# A nanobody against a helical face of reactive intermediate/imine deaminase

A histidine nestled among the binder's tyrosines was the most distinctive residue of this site on reactive intermediate/imine deaminase, an enzyme from the Terrabacteria group. Around it, the target's helices presented aliphatic side chains mixed with charged ones. All structures and binding outcomes described here were predicted by computer from a modelled interface, and none was measured.

Target sequence: MSAKKTYDGPIAAAGAPYSPVVEANGLVFISGQIPLDPKSRTVVMGDIHEQTKQTLDNLLGALKAAGCGPEDVLKTTIFLTDIGHYGIVNTIYGEVFHTNPPARSAVQVAALPFNVLIEIEAVAVKPD

Starting nanobody (VHH) sequence: EVQLVESGGGVVQPGGSLRLSCAASGFSVSDYAMYWYRQAAGIERELIAAITRGGIPNYVDSVKGRFTISRDNSENTMYLQMNSLRAEDTGLYYCARLAYERVGGGYKLRYIWGQGTLVTVSS

Predicted structure:
């Protein structure tokens, strides 16, 4: 059995009952990222465009913590409070995931933590 | 050096039209998603329209049906055709590029902004 490894990403769990990044058997699971500013640890108070940008920056930081880049991502799941934002989210998301993009789900949910507009989780594979 | 320069702002009556231009240098407009934002006095910038790398437009509800984003790759320029203008459309209009760029040992999404062009809709 391969040992499970856990890391903090840009946003530490700070004793909460989850790990930002979990790795085992060459796979990396990244907890849903939300648009928290890693420095201030507060929600980015902006529209869907600003929140999507911060969420993707946090995702990239979590990937880096596990030694992965966007090219190593196999699957993403996008949670939105308003599916009407899909086109704008797609535009920004495509700046990160335009080459051989990962498998994806995008769904509308009733609410997200801290009343954010977007959350993104990912599964990646370790290079080599 | 990467630059964006907006033009075409001015004073117009309600119901009028304006066409804004965003001339790009240092990169091709077809290689990036590009955006129009506006900023009314005392308010944060708000996104109003976007165009994907593939040329697919998206709009916020307040401008949908009245504004058209487009680009001309041969002129390396993005446009915003604004029709049926209203007083609440008054503001400073910015174009922007958001790109995924390598920064040090990682990656970051970075904005490049223009200086803005003023649109005043007054009765």
């Amino acid at each position: 059995m391969s040992a499970k490894k856990t890391y903090d990403g840009p946003i530490a769990a700070a004793g909460a009952p989850y790990s930002p990044v979990v790795e085992a058997n060459g796979l990396v699971f990244i907890s849903g990222q939300i648009p928290l500013d890693p420095k201030s640890r507060t929600v980015v108070m902006g529209d869907i465009h600003e929140q999507t940008k911060q969420t993707l920056d946090n995702l990239l930081g979590a990937l880096k913590a596990a030694g992965c880049g966007p090219e190593d991502v196999l699957k993403t799941t996008i949670f939105l409070t308003d599916i009407g934002h899909y086109g704008i989210v797609n535009t920004i998301y495509g700046e990160v995931f335009h080459t051989n993009p990962p498998a994806r789900s995008a769904v509308q949910v009733a609410a997200l933590p801290f009343n954010v507009l977007i959350e993104i989780e990912a599964v990646a594979v370790k290079p080599d | 050096e990467v630059q964006l320069v907006e033009s075409g702002g001015g004073v117009v009556q309600p119901g009028g039209s304006l066409r804004l231009s965003c001339a790009a240098s240092g990169f091709s407009v077809s290689d990036y998603a590009m955006y129009w934002y506006r900023q009314a006095a005392g308010i944060e910038r708000e996104l109003i329209a976007a165009i994907t790398r593939g040329g697919i437009p998206n709009y916020v509800d307040s401008v949908k049906g009245r504004f058209t984003i487009s680009r001309d790759n041969s002129e390396n320029t993005m446009y915003l055709q604004m029709n049926s203008l209203r007083a609440e459309d008054t503001g400073l209009y910015y174009c922007a590029r958001l790109a995924y760029e390598r920064v040090g040992g990682g990656y970051k999404l970075r904005y490049i902004w223009g200086q803005g062009t003023l649109v005043t809709v007054s009765s």

Residues are numbered sequentially along each chain, without an antibody scheme. The histidine, target H49, lay against binder Y35, Y37, L47 and Y111. Each variant was compared with the baseline, the best design up to that point.

## 1. R53→E

The CDR2 mutation R53→E gave a predicted loss. Arginine had formed a salt bridge with target E95 and rested against target H98, whereas the variant could not be placed reliably. Setting one carboxylate beside another probably turned attraction into repulsion.

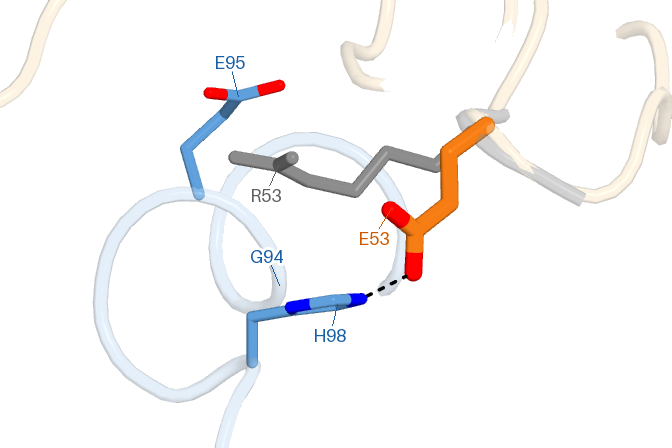
R53→E beside target G94, E95 and H98, with the old side chain gray, the new one orange and target residues blue. These views use one predicted model apiece and draw its polar contacts as dashes; a bond that most other predictions lack is treated as absent in the text.

## 2. G105→H

G105→H, in CDR3, left the prediction about where it was. Histidine, like glycine, only grazed target K64. Binder R53 gained a hydrogen bond to target H98 without evident benefit, and glycine was retained.

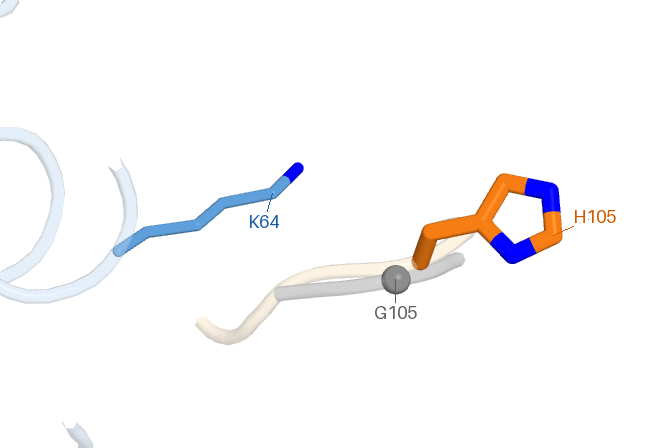
G105→H near target K64.

## 3. L98→D

With L98→D in CDR3, the nanobody was expected to be a weaker binder. Leucine had packed against target K53 and I92, and no dependable binding geometry emerged with aspartate. Despite the nearby lysine, the likely problem was the cost of stripping water from a charge in a partly hydrophobic space.

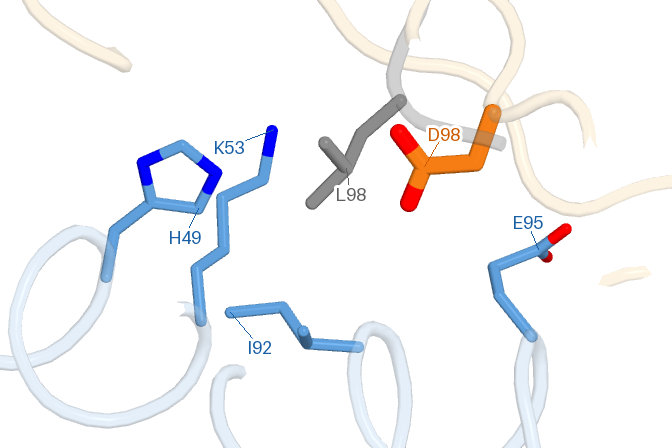
L98→D among target H49, K53, I92 and E95.

## 4. Y107→W

The CDR3 variant Y107→W came out about level in the prediction. Tyrosine had brushed target L60 and P70, while the larger indole settled against P70. Aromatic rings often pair well with proline, but this closer contact earned no advantage, and the mutation was not kept.

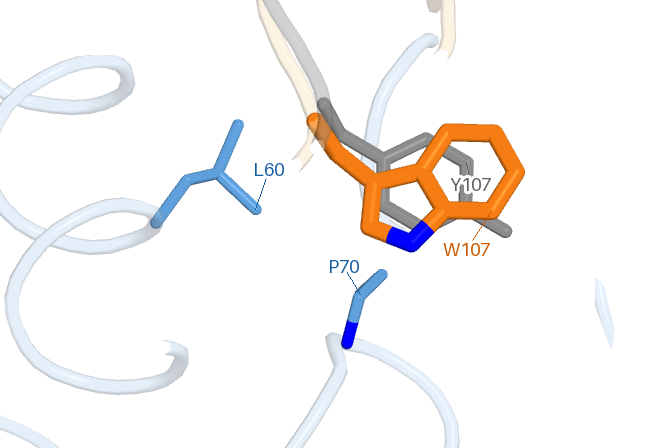
Y107→W with target L60 and P70.

## 5. L109→Y

The predicted effect of L109→Y, also in CDR3, was negative. Leucine had lain against target K53, L56 and V96, with its backbone hydrogen-bonded to target K53 and D57. The variant's placement was uncertain. A long, rigid ring may have fitted this space poorly and pushed the backbone away from its partners.

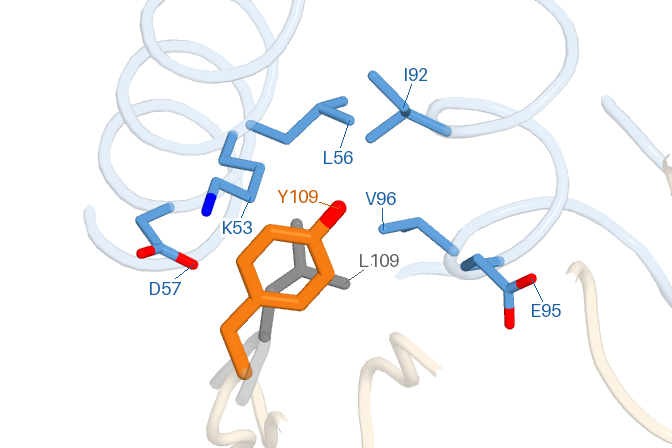
L109→Y amid target K53, L56, D57, I92, E95 and V96.

## 6. G106→D

G106→D made no appreciable difference to predicted binding. This CDR3 glycine had scarcely reached target K64, and aspartate formed a salt bridge with it. Ion pairs at the edge of an interface often yield little because water competes for both charges, which may have applied here. The baseline stood.

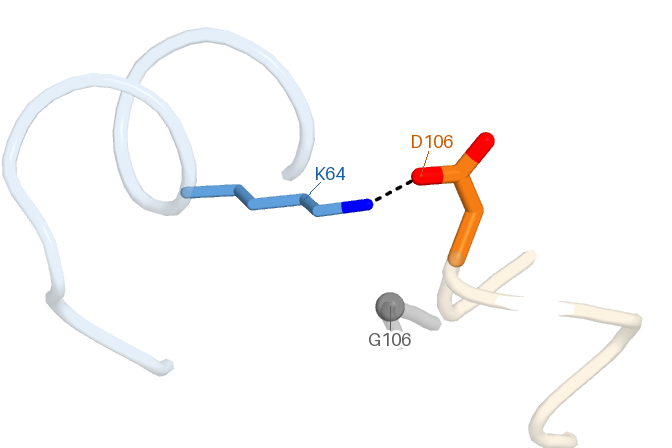
G106→D next to target K64.

## 7. G106→H

At the same position, G106→H was also neutral in the prediction and was set aside. Histidine leaned on target K64, replacing glycine's glancing contact. The similar results for glycine, aspartate and histidine suggested that the side chain here mattered little.

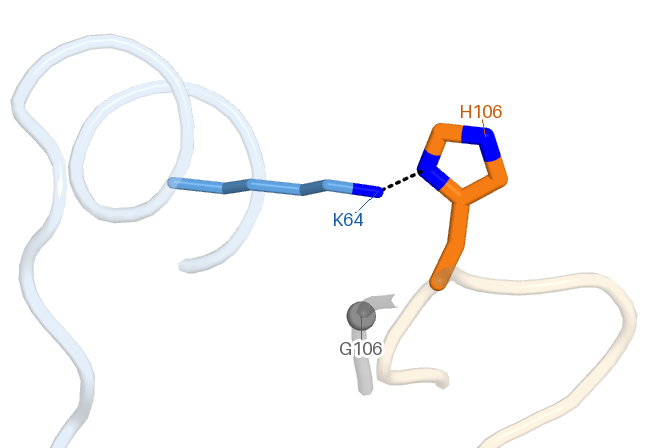
G106→H alongside target K64.

## 8. I51→V

Predicted binding was essentially unchanged by I51→V in CDR2. Both of these β-branched residues made only marginal contact with target T91, so shortening the side chain apparently removed little from the interface. Isoleucine stayed.

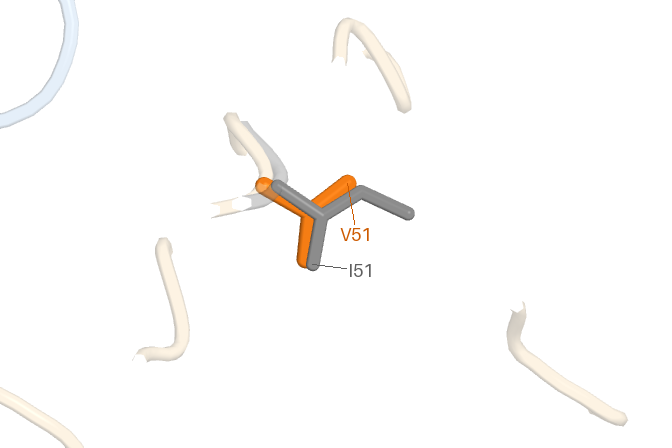
I51→V, with no target residue near enough to be drawn.

## 9. Y111→L

Y111→L, in CDR3, came out behind in the prediction. Tyrosine had hydrogen-bonded to target H49 and packed against both H49 and K53; the leucine variant had no well-defined bound arrangement. A purely hydrocarbon side chain presumably left these polar neighbours without a suitable partner.

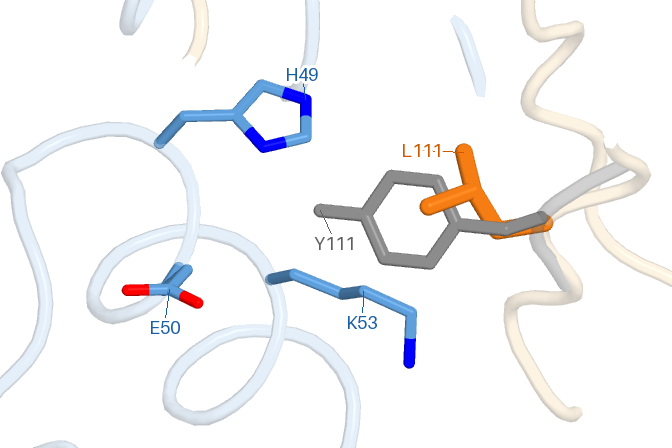
Y111→L facing target H49, E50 and K53.

## 10. Y111→D

Y111→D produced a predicted gain and became the baseline. Aspartate exchanged tyrosine's hydrogen bond and packing for a salt bridge with target K53. Elsewhere, binder R53 gained a hydrogen bond to target H98, binder L47 lost contact with target H49, and the backbone of binder L109 lost its bond to K53.

Set beside the leucine result, this suggested that the position needed a polar interaction more than bulk, with a charge complementary to K53 serving best.

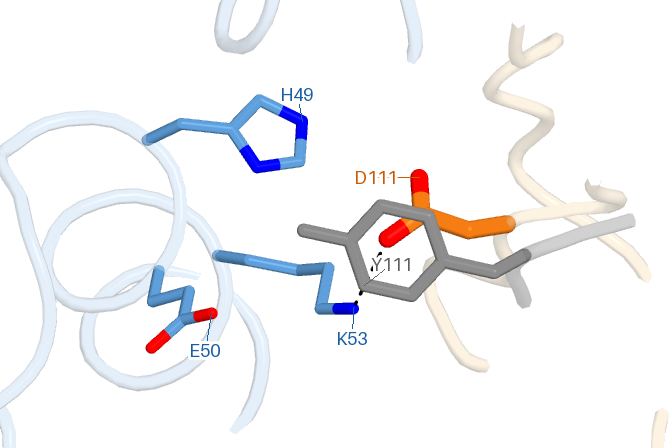
Y111→D facing target H49, E50 and K53.

## 11. Y35→F

The CDR1 variant Y35→F was expected to be a stronger binder, and the mutation was carried forward. Phenylalanine packed against target H49, T91 and I92 just as tyrosine had, so the contacts did not explain the gain. One possibility was that removing the hydroxyl avoided burying a polar group that had no hydrogen bond to the target.

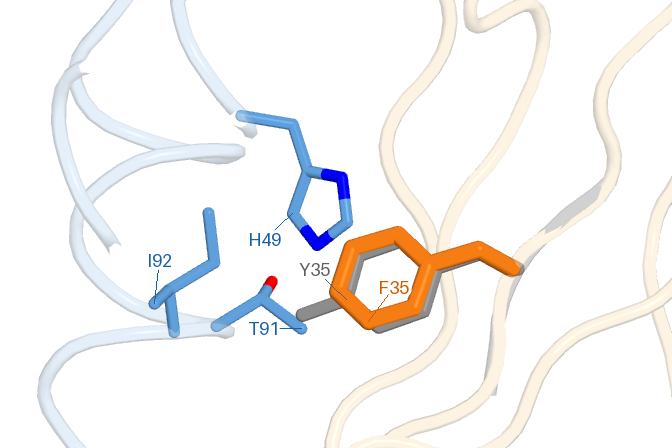
Y35→F with target H49, T91 and I92.

## 12. N58→F

A predicted loss followed N58→F in CDR2. In this baseline asparagine rested on target G87, and phenylalanine reached target I88 as well. Binder F35 also gained contact with I88 and binder D111 hydrogen-bonded to target H49, while binder A33 parted from target T91. The added contacts did not account for the loss, although the bulky ring may have disturbed the seating of CDR1.

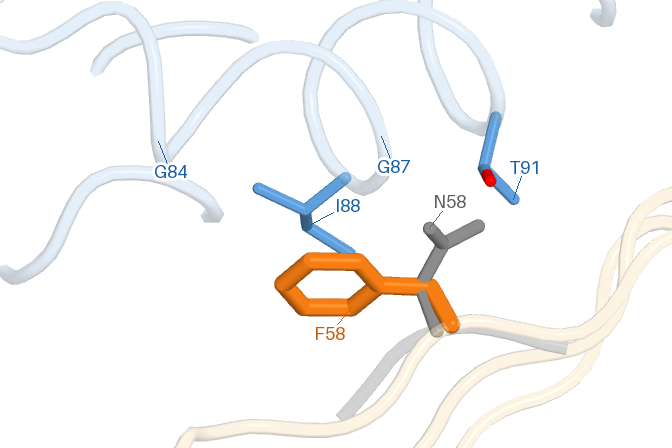
N58→F near target G84, G87, I88 and T91.

## 13. L98→Y

L98→Y fell behind the baseline in the prediction. Leucine had been in contact with target K53, I92 and E95, whereas tyrosine packed against target H49 and hydrogen-bonded to it.

The changes spread. Binder L47, N58 and Y107 gained contacts with target H49, T91 and P70, respectively, while binder A33, G105 and K108 lost theirs with target T91, K64 and D57. Together with the aspartate variant, this pointed to a space suited to a medium-sized aliphatic residue.

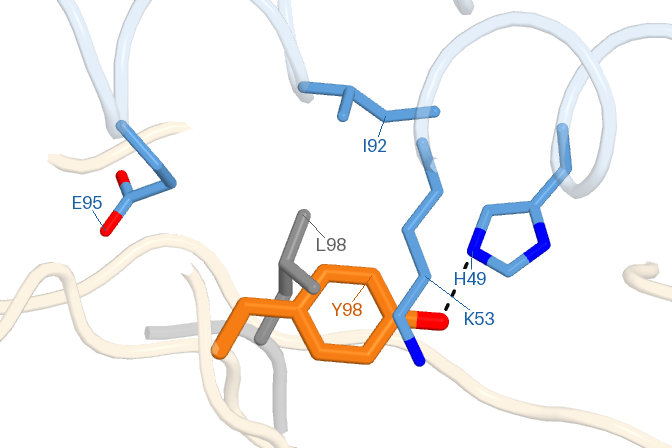
L98→Y among target H49, K53, I92 and E95.

## 14. Y100→L

The CDR3 mutation Y100→L brought a large predicted gain and entered the baseline. Tyrosine had lain on target L60 and P70. Leucine instead met target V96, and binder Y107 took over the contacts with L60 and P70. Framework Y37 of the binder gained a hydrogen bond to target D47, while the backbone of binder G105 lost one to target K64.

The smaller residue plausibly let the loop cover the hydrophobic surface more completely, with L100 and Y107 each taking a part.

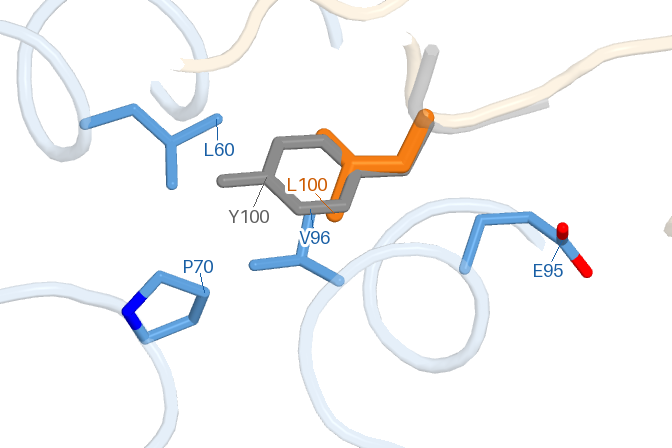
Y100→L with target L60, P70, E95 and V96.

## 15. L109→V

For L109→V, the predicted effect was negative. Valine preserved the contact with target K53 and the backbone hydrogen bond to target D57, but no longer reached target L56 or V96. A new contact between binder L100 and target L60 did not compensate. With tyrosine apparently too large and valine too short, leucine seemed the closest fit.

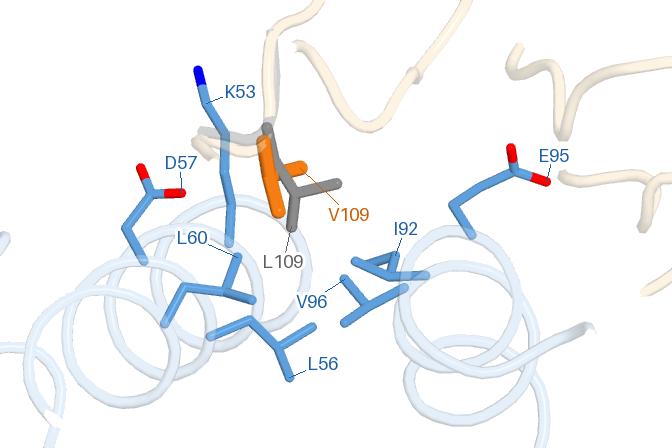
L109→V amid target K53, L56, D57, L60, I92, E95 and V96.

## The resulting design

The best design combined Y35→F/Y100→L/Y111→D. It came out far ahead of the starting nanobody in the prediction, and its interface was modelled with confidence.

Final sequence: EVQLVESGGGVVQPGGSLRLSCAASGFSVSDYAMFWYRQAAGIERELIAAITRGGIPNYVDSVKGRFTISRDNSENTMYLQMNSLRAEDTGLYYCARLALERVGGGYKLRDIWGQGTLVTVSS

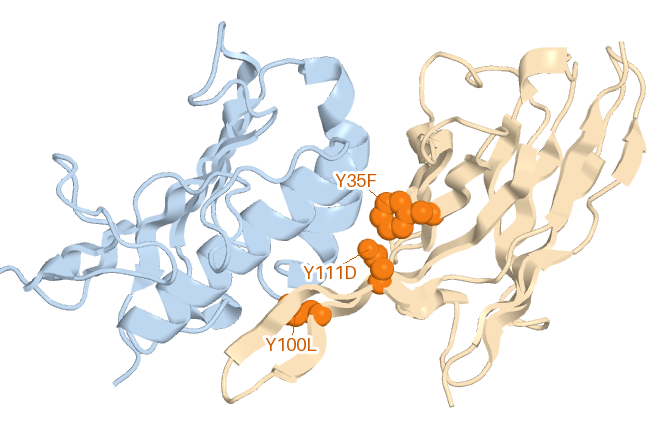
The whole final complex, with the target pale blue, the binder pale orange and the side chains that differ from the start as orange spheres.

## What the target asked of a binder

The predictions favored an aliphatic core in CDR3: L98 against target K53, I92 and E95, L100 against target V96, and L109 reaching target L56 and V96. Beside this core, they preferred phenylalanine to tyrosine at binder position 35, over target H49, T91 and I92.

They also favored complementary charges, with binder R53 opposite target E95 and binder D111 opposite target K53. Hydrogen bonds from binder Y37 to target D47 and H49, and from the backbones of binder A33 and L109 to target E95 and D57, accompanied this arrangement, though their contributions were not isolated. Binder positions 51, 105, 106 and 107 tolerated the mutations tried in the starting design.

The choices to avoid, according to the predictions, were an acid at binder position 53 or 98, tyrosine at 98, 100 or 109, valine at 109, phenylalanine at 58 and leucine at 111. Matching side-chain size and charge to the local surface appeared to matter more than adding contacts.